The target is an ASCH domain-containing protein from Actinomycetes, and the sequence used here may represent a single domain of it. The binder is a 120-residue nanobody, numbered sequentially along its chain rather than by an antibody convention.

Target sequence: MTFDSQKPPQSAVRVMHLRRPYLDLVASGAKTVEVRVTYPNRRDLAPGQLIRFQAEGAHVLTRVTRVSRYASFEEMLDHEDVAAISGVPESREELLTAIRSIYDETKESLGVITLEVHVVTSES

Starting nanobody: QVQLVETGGGLVQAGGSLRLSCAASGNLSNIYFMGWFRQAPGKQRELVAAITSSGRTNYADSVKGRFTISRDNTKGSVYLQMNSLKPEDTAVYYCAAYKLDSGGLLYSYWGRGTQVTVSS

Backbone model:
């Protein structure tokens, strides 16, 4: 795969849905790491990808700066900054509990992917 | 379910100080964190400072060492002490409360905002 960060990737924008409270934290710069389970259509995510996160009534354009993959949320939390994922300095256990309330054991068994993202604006 | 009212904004000279207050009312159980965001005209809203229910704090790099967030756990009130203010701190400041329900869903509640203007 060839990455070209200087090319304007208008045709390469991927849309991902994100609940509004989390989208606001991404847009503010507080949340820089998004956590997902590895559905088949996410296996080709790579650095340089543009992602437009959308919620009802809002969106934010970001660029992926890092993609990491893990077997479980516990392994992920050994390697990721909790505050970057949650947007606040919560504990590892609080974040793990919250993530597992969203994704059950079957979903977690698909694998975990993290996307480190930067908000893309004309001023940044 | 949560109502937030900011006070303490105003006009201040560069180098001055202000103290913002956020009065919270309604159902204050299970607040995950509270914080201050700010938005200047034409800019994205940014997180300025946050404080969790356990008292952990986080600050934007641009305000570290100048701003201090604190919380009155008895009343759920949150304060932002702003020292050494700069013109670039000029913005509408919003109090926010984030709640995580028993099903893991995150909800946010916002005040109307209070204007802070820092003149040179």
């Amino acid at each position: 795969m060839t990455f070209d960060s200087q090319k304007p990737p208008q045709s390469a924008v991927r849309v991902m849905h994100l609940r509004r409270p989390y989208l606001d934290l991404v847009a503010s710069g507080a949340k820089t790491v998004e956590v997902r389970v590895t559905y088949p259509n996410r296996r080709d995510l790579a650095p340089g990808q543009l992602i437009r996160f959308q919620a009802e009534g809002a969106h934010v354009l970001t660029r992926v700066t890092r993609v990491s993959r893990y077997a479980s949320f516990e392994e992920m939390l050994d390697h990721e900054d909790v505050a970057a994922i949650s947007g606040v300095p919560e504990s590892r256990e609080e974040l793990l509990t919250a993530i597992r309330s969203i994704y059950d054991e079957t979903k977690e068994s698909l694998g975990v992917i993290t996307l480190e993202v930067h908000v893309v604006t004309s001023e940044s | 379910q949560v109502q937030l009212v900011e006070t303490g904004g105003g006009l201040v000279q560069a180098g001055g100080s202000l103290r913002l207050s956020c009065a919270a009312s309604g159902n204050l159980s299970n607040i995950y964190f509270m914080g201050w965001f700010r938005q200047a005209p034409g800019k994205q809203r940014e997180l300025v400072a946050a404080i969790t229910s356990s008292g952990r704090t986080n600050y934007a790099d641009s305000v570290k060492g100048r701003f201090t967030i604190s919380r009155d756990n008895t009343k759920g009130s949150v304060y932002l002490q702003m020292n050494s203010l700069k013109p670039e701190d000029t913005a509408v400041y919003y109090c926010a409360a984030y709640k995580l329900d028993s099903g893991g869903l995150l909800y946010s509640y916002w005040g109307r905002g209070t204007q802070v203007t820092v003149s040179s």

The site on the target has three parts. One runs from the loop residue Arg19 through helical Pro21, Tyr22, Asp24, Leu25 and Ser28 to Ala30. Another is a loop bearing Val88, Pro89, Glu90 and Ser91, and the third is a helix bearing Glu94, Ala98, Ser101 and Ile102. All structures and outcomes described here are a model's predictions, plausible but untested by experiment. Each trial makes one swap in the parent sequence, meaning the best design up to that point.

The first trial, L100R, replaces a CDR3 leucine that only grazes the target's Ala98. For this variant, the interface is predicted to bind far better, and it becomes the parent sequence. The arginine reaches toward the target's Glu90, Glu94 and Ala98, while the binder's Tyr32 gains a hydrogen bond to Glu94 and its Tyr98 loses one to the Pro21 backbone. The arginine's contacts are light, but a positive charge probably suits this acidic neighbourhood better than a hydrocarbon does.

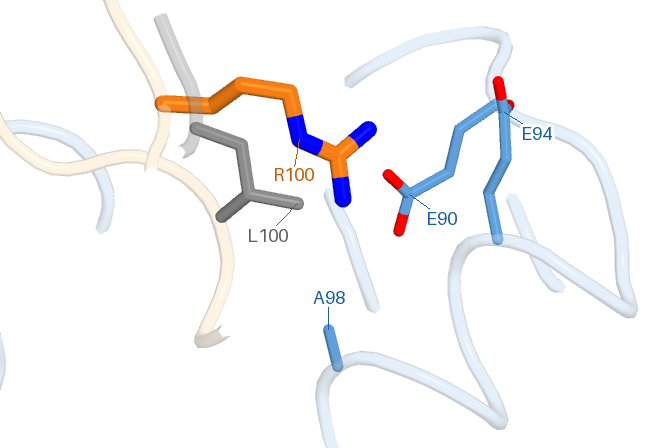
L100R near the target's Glu90, Glu94 and Ala98, with the old side chain gray, the new one orange and target residues blue. Dashes in these pictures mark polar contacts in a single prediction; the description keeps to bonds found in a majority of the models.

R100A trims that same arginine, lying near the target's two glutamates, to a methyl group. Think of it as a large downgrade to predicted binding. Alanine holds no steady contact, the nanobody shifts, and the binder's Asp101 loses a salt bridge to the target's Arg19. With both leucine and alanine behind arginine, the position seems to need charge as well as reach.

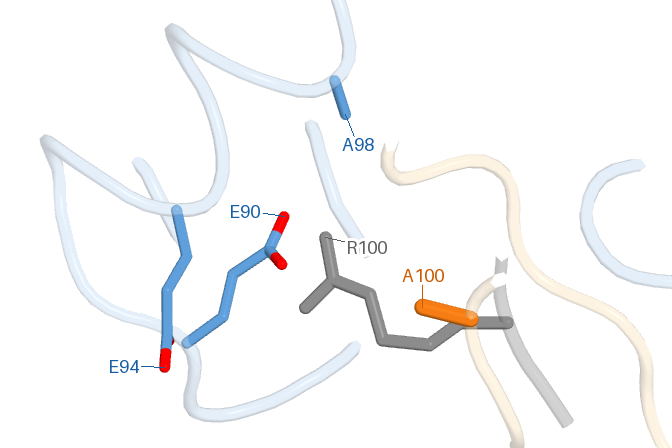
R100A with the target's Glu90, Glu94 and Ala98.

G104I adds a branched side chain to a CDR3 glycine whose backbone hydrogen-bonds to the target's Arg19. The binder carrying it underperforms the parent sequence in modelled binding. Isoleucine packs against the target's Arg19 and Ile102, but Arg19 loses its backbone bonds from binder positions 104 and 105 and its salt bridge with Asp101. The added nonpolar contact apparently cannot repay the polar network it displaces.

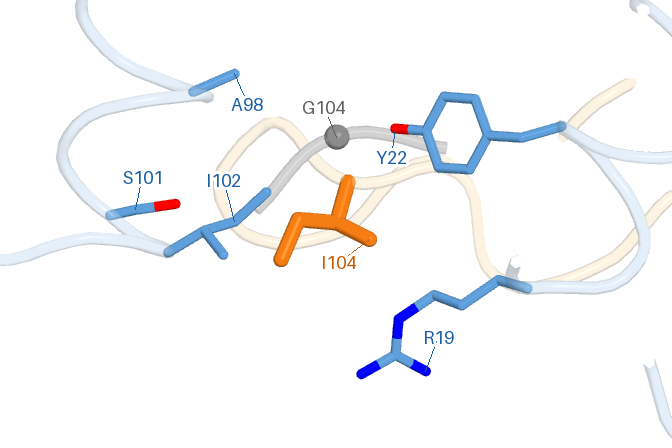
G104I among the target's Arg19, Tyr22, Ala98, Ser101 and Ile102.

Y98F removes the hydroxyl from a CDR3 tyrosine resting on the target's Pro21. The swap weakens predicted binding. Phenylalanine still covers Pro21 and also meets Leu25, but the binder's Tyr32 lets go of Glu94 and the salt bridge to Arg19 disappears. The hydroxyl may help position the loop, although it makes no steady hydrogen bond to the target in this parent, so the explanation is uncertain.

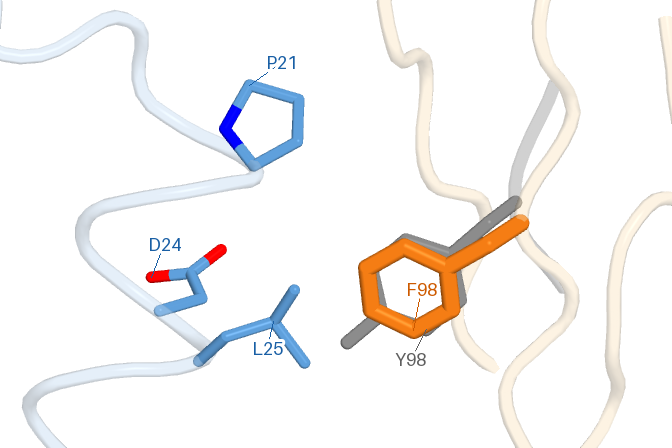
Y98F beside the target's Pro21, Asp24 and Leu25.

L106F enlarges a CDR3 leucine that brushes the target's Arg19 and Pro21. It is worth a look because it is computed to impair binding. The ring touches the same residues just as lightly, and the binder's Arg100 gains a hydrogen bond to the Glu94 backbone. These contacts do not explain the loss, though the extra bulk evidently finds no new packing.

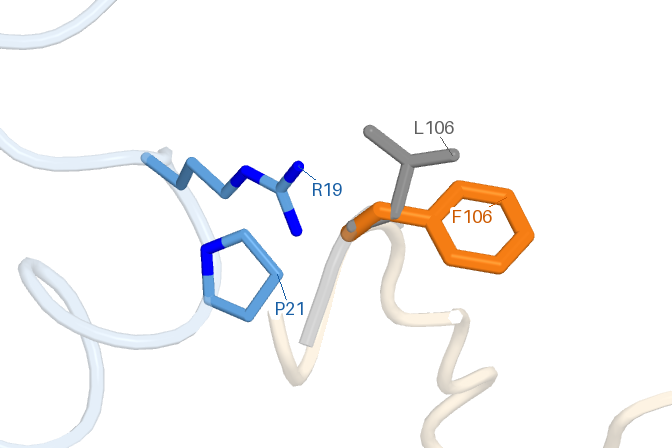
L106F near the target's Arg19 and Pro21.

G104S puts a small polar side chain on the binder glycine whose backbone bonds to the target's Arg19. For this variant, the interface is expected to bind far worse. Serine hydrogen-bonds to the target's Ser101 instead, and Arg19 again loses its links to binder residues 101, 104 and 105. Since a small polar residue and a larger nonpolar one break the same bonds, the loop probably depends on a backbone shape that glycine adopts most easily.

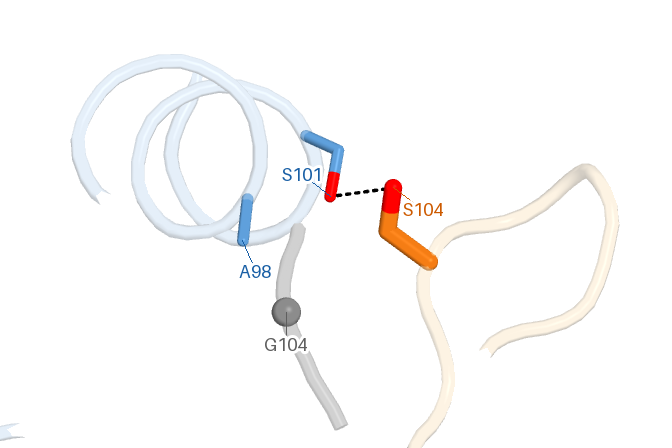
G104S with the target's Ala98 and Ser101, the old binder laid onto the new pose.

T57K changes a CDR2 threonine that skims the target's Pro89. Think of it as neutral for predicted binding; the parent sequence stays. Lysine remains just as peripheral, and the binder's neighbouring Arg56 loses contact with Ser91. The new charge finds no partner, which may be why it matters so little.

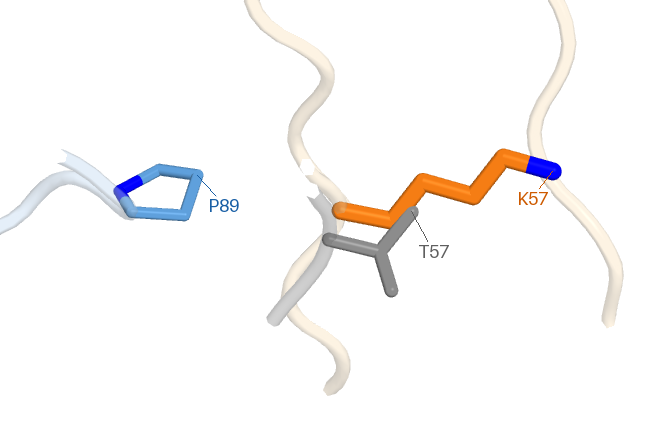
T57K near the target's Pro89.

N58Y replaces a CDR2 asparagine packed against the target's Pro89. The binder carrying it roughly matches the parent sequence in computed binding and is not carried forward. Tyrosine spreads loosely across the target's Ala30, Gly87, Val88 and Pro89. The binder's Tyr98 regains its bond to the Pro21 backbone, while Thr52 leaves Pro89 and Tyr32 leaves Glu94, so gains and losses plausibly cancel.

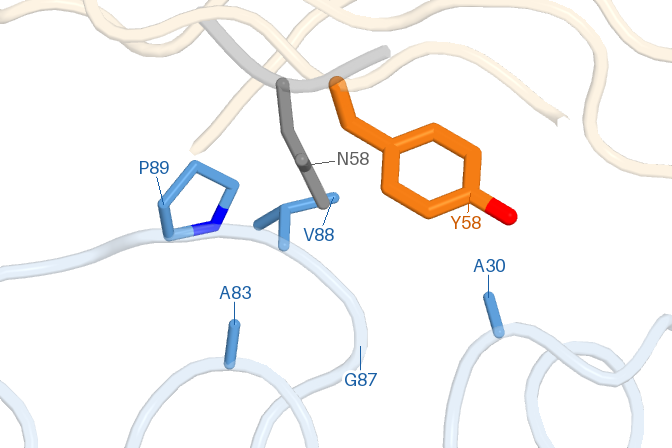
N58Y with the target's Ala30, Ala83, Gly87, Val88 and Pro89.

L105Y alters a CDR3 leucine that packs on the target's Pro21 and Tyr22 and makes backbone hydrogen bonds to Arg19 and Tyr22. The swap has essentially no effect on predicted binding, and leucine stays. Tyrosine lies against the target's Arg19 and Ile102 instead. The binder's Asp101 salt bridge is lost, but its Tyr98 engages Pro21 and Leu25 more fully, suggesting an exchange of one arrangement for a comparable one.

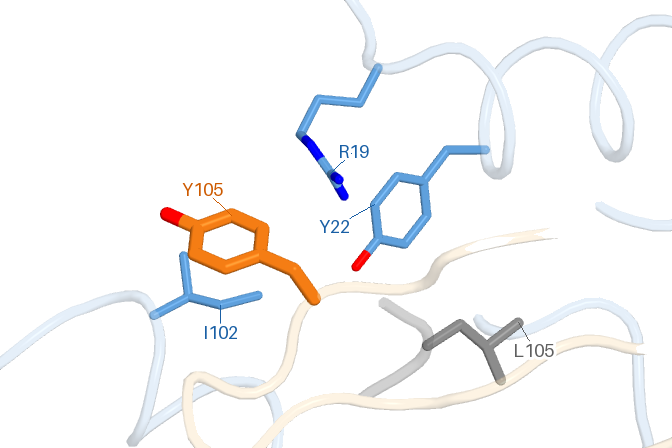
L105Y with the target's Arg19, Tyr22 and Ile102, the old binder laid onto the new pose.

Y107H shrinks a CDR3 tyrosine in glancing contact with the target's Pro21. It is worth a look because it improves modelled binding, and it joins L100R in the parent sequence. Histidine itself only brushes the target's Arg19 and Pro21. Elsewhere, the binder's Tyr32 gives up Glu94, Tyr32 and Thr52 settle on Val88, and Tyr98 bonds to the Pro21 backbone. The benefit may be indirect, with the smaller ring letting the loop seat differently.

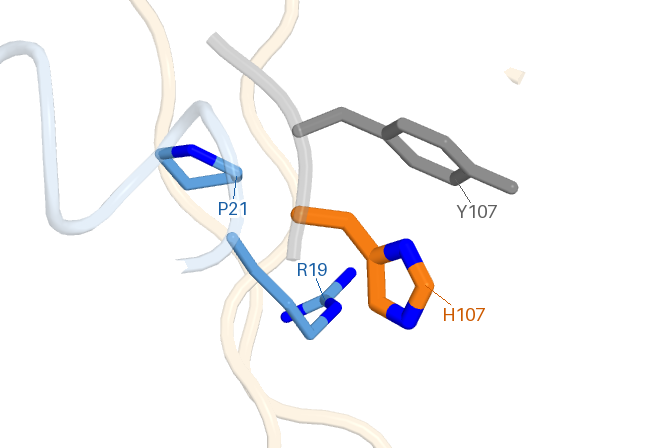
Y107H near the target's Arg19 and Pro21.

L105I moves the branch point of a binder leucine that, in the new parent sequence, packs against the target's Ile102. For this variant, the interface is predicted to bind worse. Isoleucine leans on Arg19 and no longer packs on Ile102. Leucine and the comparably tolerated tyrosine can both reach Ile102, so branching close to the backbone may be the wrong shape for this spot.

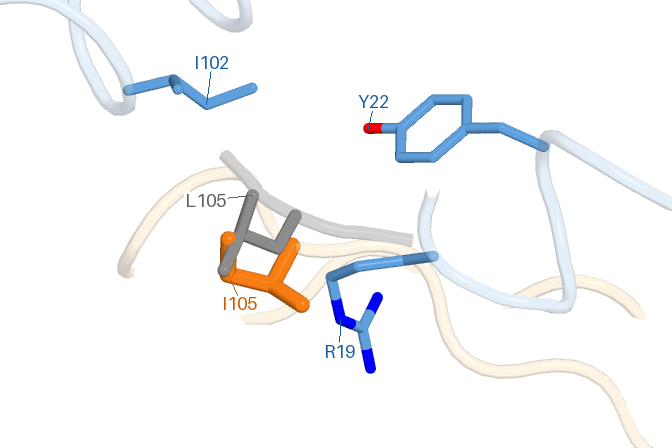
L105I with the target's Arg19, Tyr22 and Ile102.

Y32P replaces a CDR1 tyrosine that hydrogen-bonds to the target's Ser86 and Glu90 and packs on Val88 and Glu90. Think of it as a large downgrade to computed binding. Proline touches Val88 and Pro89 but forms neither hydrogen bond, and the nanobody shifts, drawing its Phe33 and Thr52 off Val88. Losing the phenol and constraining the backbone could both contribute, and this swap cannot separate them.

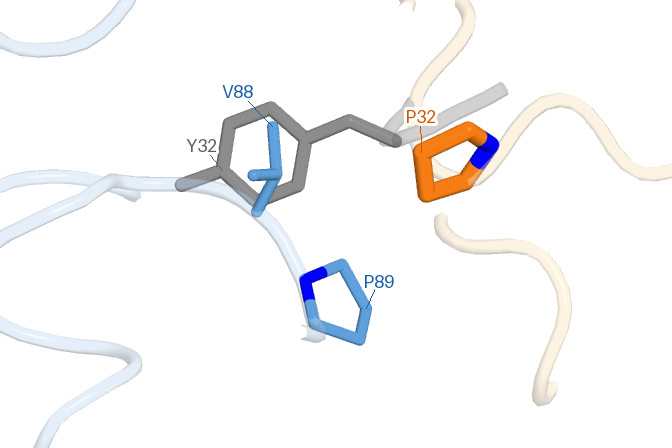
Y32P with the target's Val88 and Pro89, the old binder laid onto the new pose.

T57I returns to the CDR2 threonine at the fringe of the target's Pro89. The binder carrying it outperforms the parent sequence in predicted binding, so the swap is kept alongside L100R and Y107H. Isoleucine makes no closer contact, but the binder's Arg56 regains its packing on Ser91. A branched nonpolar residue may steady CDR2 in a way that threonine and lysine do not, though the contacts offer little explanation.

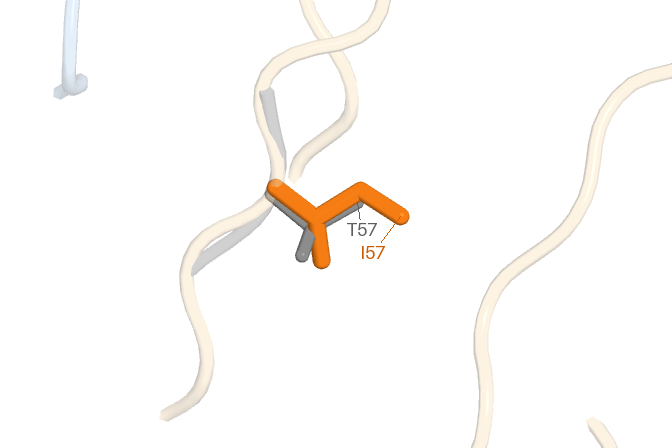
T57I, with no target residue close enough to be drawn.

S108M lengthens a CDR3 serine that sits against the target's Pro21. The swap sharply weakens expected binding. The model cannot place this variant on the target with confidence, so there are no reliable new contacts to interpret. A likely reading is that the space beside Pro21 is too tight for methionine.

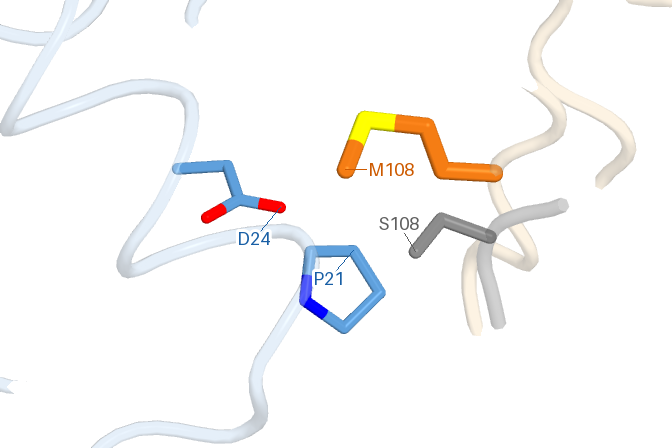
S108M beside the target's Pro21 and Asp24.

G103R installs a long, charged side chain at a CDR3 glycine lying lightly along the target's Ala98, Ser101 and Ile102. It is worth a look because it is predicted to impair binding. Arginine merely grazes Ser101 and Ile102 and forms no salt bridge. Unlike position 100, this spot offers no acidic partner, so the loop may give up glycine's flexibility for nothing in return.

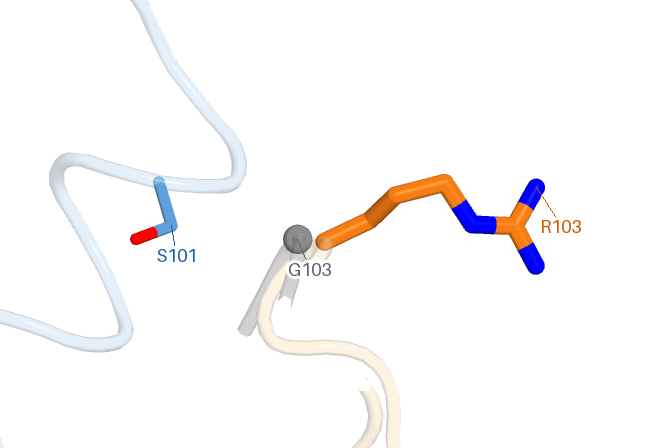
G103R near the target's Ser101.

Y98N removes the ring of the binder tyrosine that now packs on the target's Pro21 and Leu25 and hydrogen-bonds to the Pro21 backbone. For this variant, the interface is computed to bind far worse, and no dependable binding arrangement emerges. Asparagine is polar but probably too short to cover the nonpolar patch. Taken with the milder loss from phenylalanine, this suggests that both ring and hydroxyl contribute.

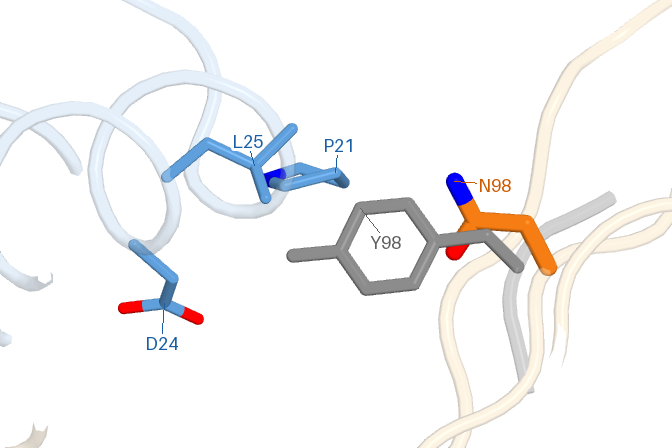
Y98N with the target's Pro21, Asp24 and Leu25, the variant laid onto the earlier design's pose.

N58G strips the side chain from the CDR2 asparagine resting on the target's Pro89. Think of it as a neutral swap for modelled binding, leaving the parent sequence unchanged. Glycine keeps only a faint contact with Pro89, and the rest of the interface holds. With tyrosine also tolerated, this side chain appears to contribute little.

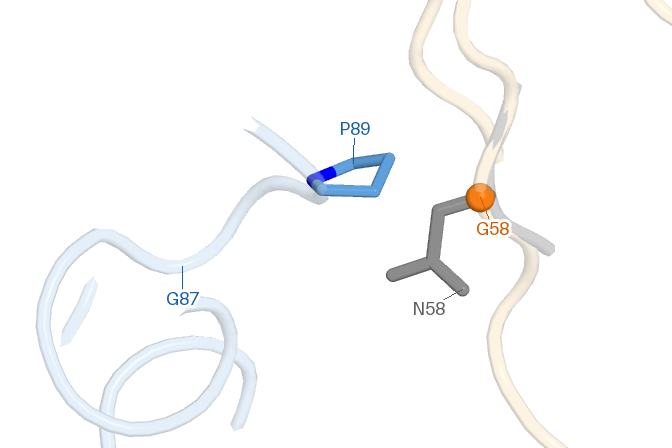
N58G near the target's Gly87 and Pro89.

L106F is tried again in the current parent sequence, where the binder's Leu106 packs on the target's Tyr22 and makes backbone hydrogen bonds to Arg19 and Tyr22. The binder carrying it falls far short of the parent in predicted binding. Phenylalanine keeps those contacts and reaches the target's Val88, but the binder's Tyr32 loses its bond to Glu90, Thr52 leaves Val88 and Arg56 leaves Ser91. With this position now more closely seated, the ring may crowd the target's loop and loosen the hold of CDR1 and CDR2.

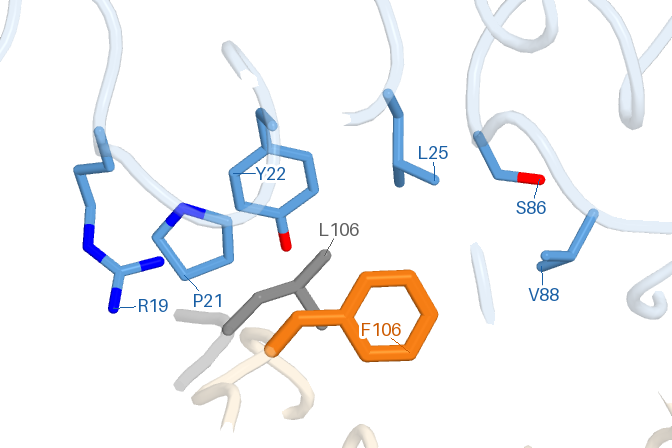
L106F among the target's Arg19, Pro21, Tyr22, Leu25, Ser86 and Val88.

The best design overall is T57I+L100R+Y107H, which is predicted to bind far better than the starting nanobody and has a confidently modelled interface.

Final nanobody: QVQLVETGGGLVQAGGSLRLSCAASGNLSNIYFMGWFRQAPGKQRELVAAITSSGRINYADSVKGRFTISRDNTKGSVYLQMNSLKPEDTAVYYCAAYKRDSGGLLHSYWGRGTQVTVSS

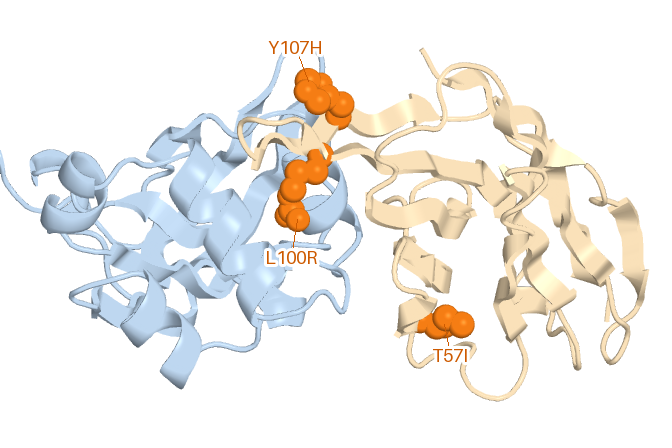
The whole final complex, with the target pale blue, the binder pale orange and the side chains that differ from the start as orange spheres.

The predictions favor a binder that engages all three parts of this site. On the target's Pro21 and Leu25 they favor tyrosine at binder position 98, supplying a ring and a hydrogen bond, with a small serine at 108. Leucine at 106 packs on the target's Tyr22 while its backbone bonds to Arg19 and Tyr22, and leucine at 105 meets Ile102. On the acidic side they favor arginine at 100, which in the final model forms a salt bridge with the target's Glu90, and tyrosine at 32, which bonds to Glu90 and covers Val88. The binder's Phe33, Thr52 and Arg56 complete the hold on that loop, while framework residues Phe37, Leu47 and Trp110 rest on the target's Ser28, Ala30 and Asp24, though none of these is varied here.

At the margins, the predictions favor isoleucine at binder position 57 and histidine at 107, probably for indirect reasons, and are indifferent among the residues tried at 58. They argue against replacing the glycines at 103 and 104, adding bulk at 106 or 108, putting isoleucine at 105, or giving up Tyr32, Tyr98 or Arg100. A new contact is of little value here if it unseats the ones around it.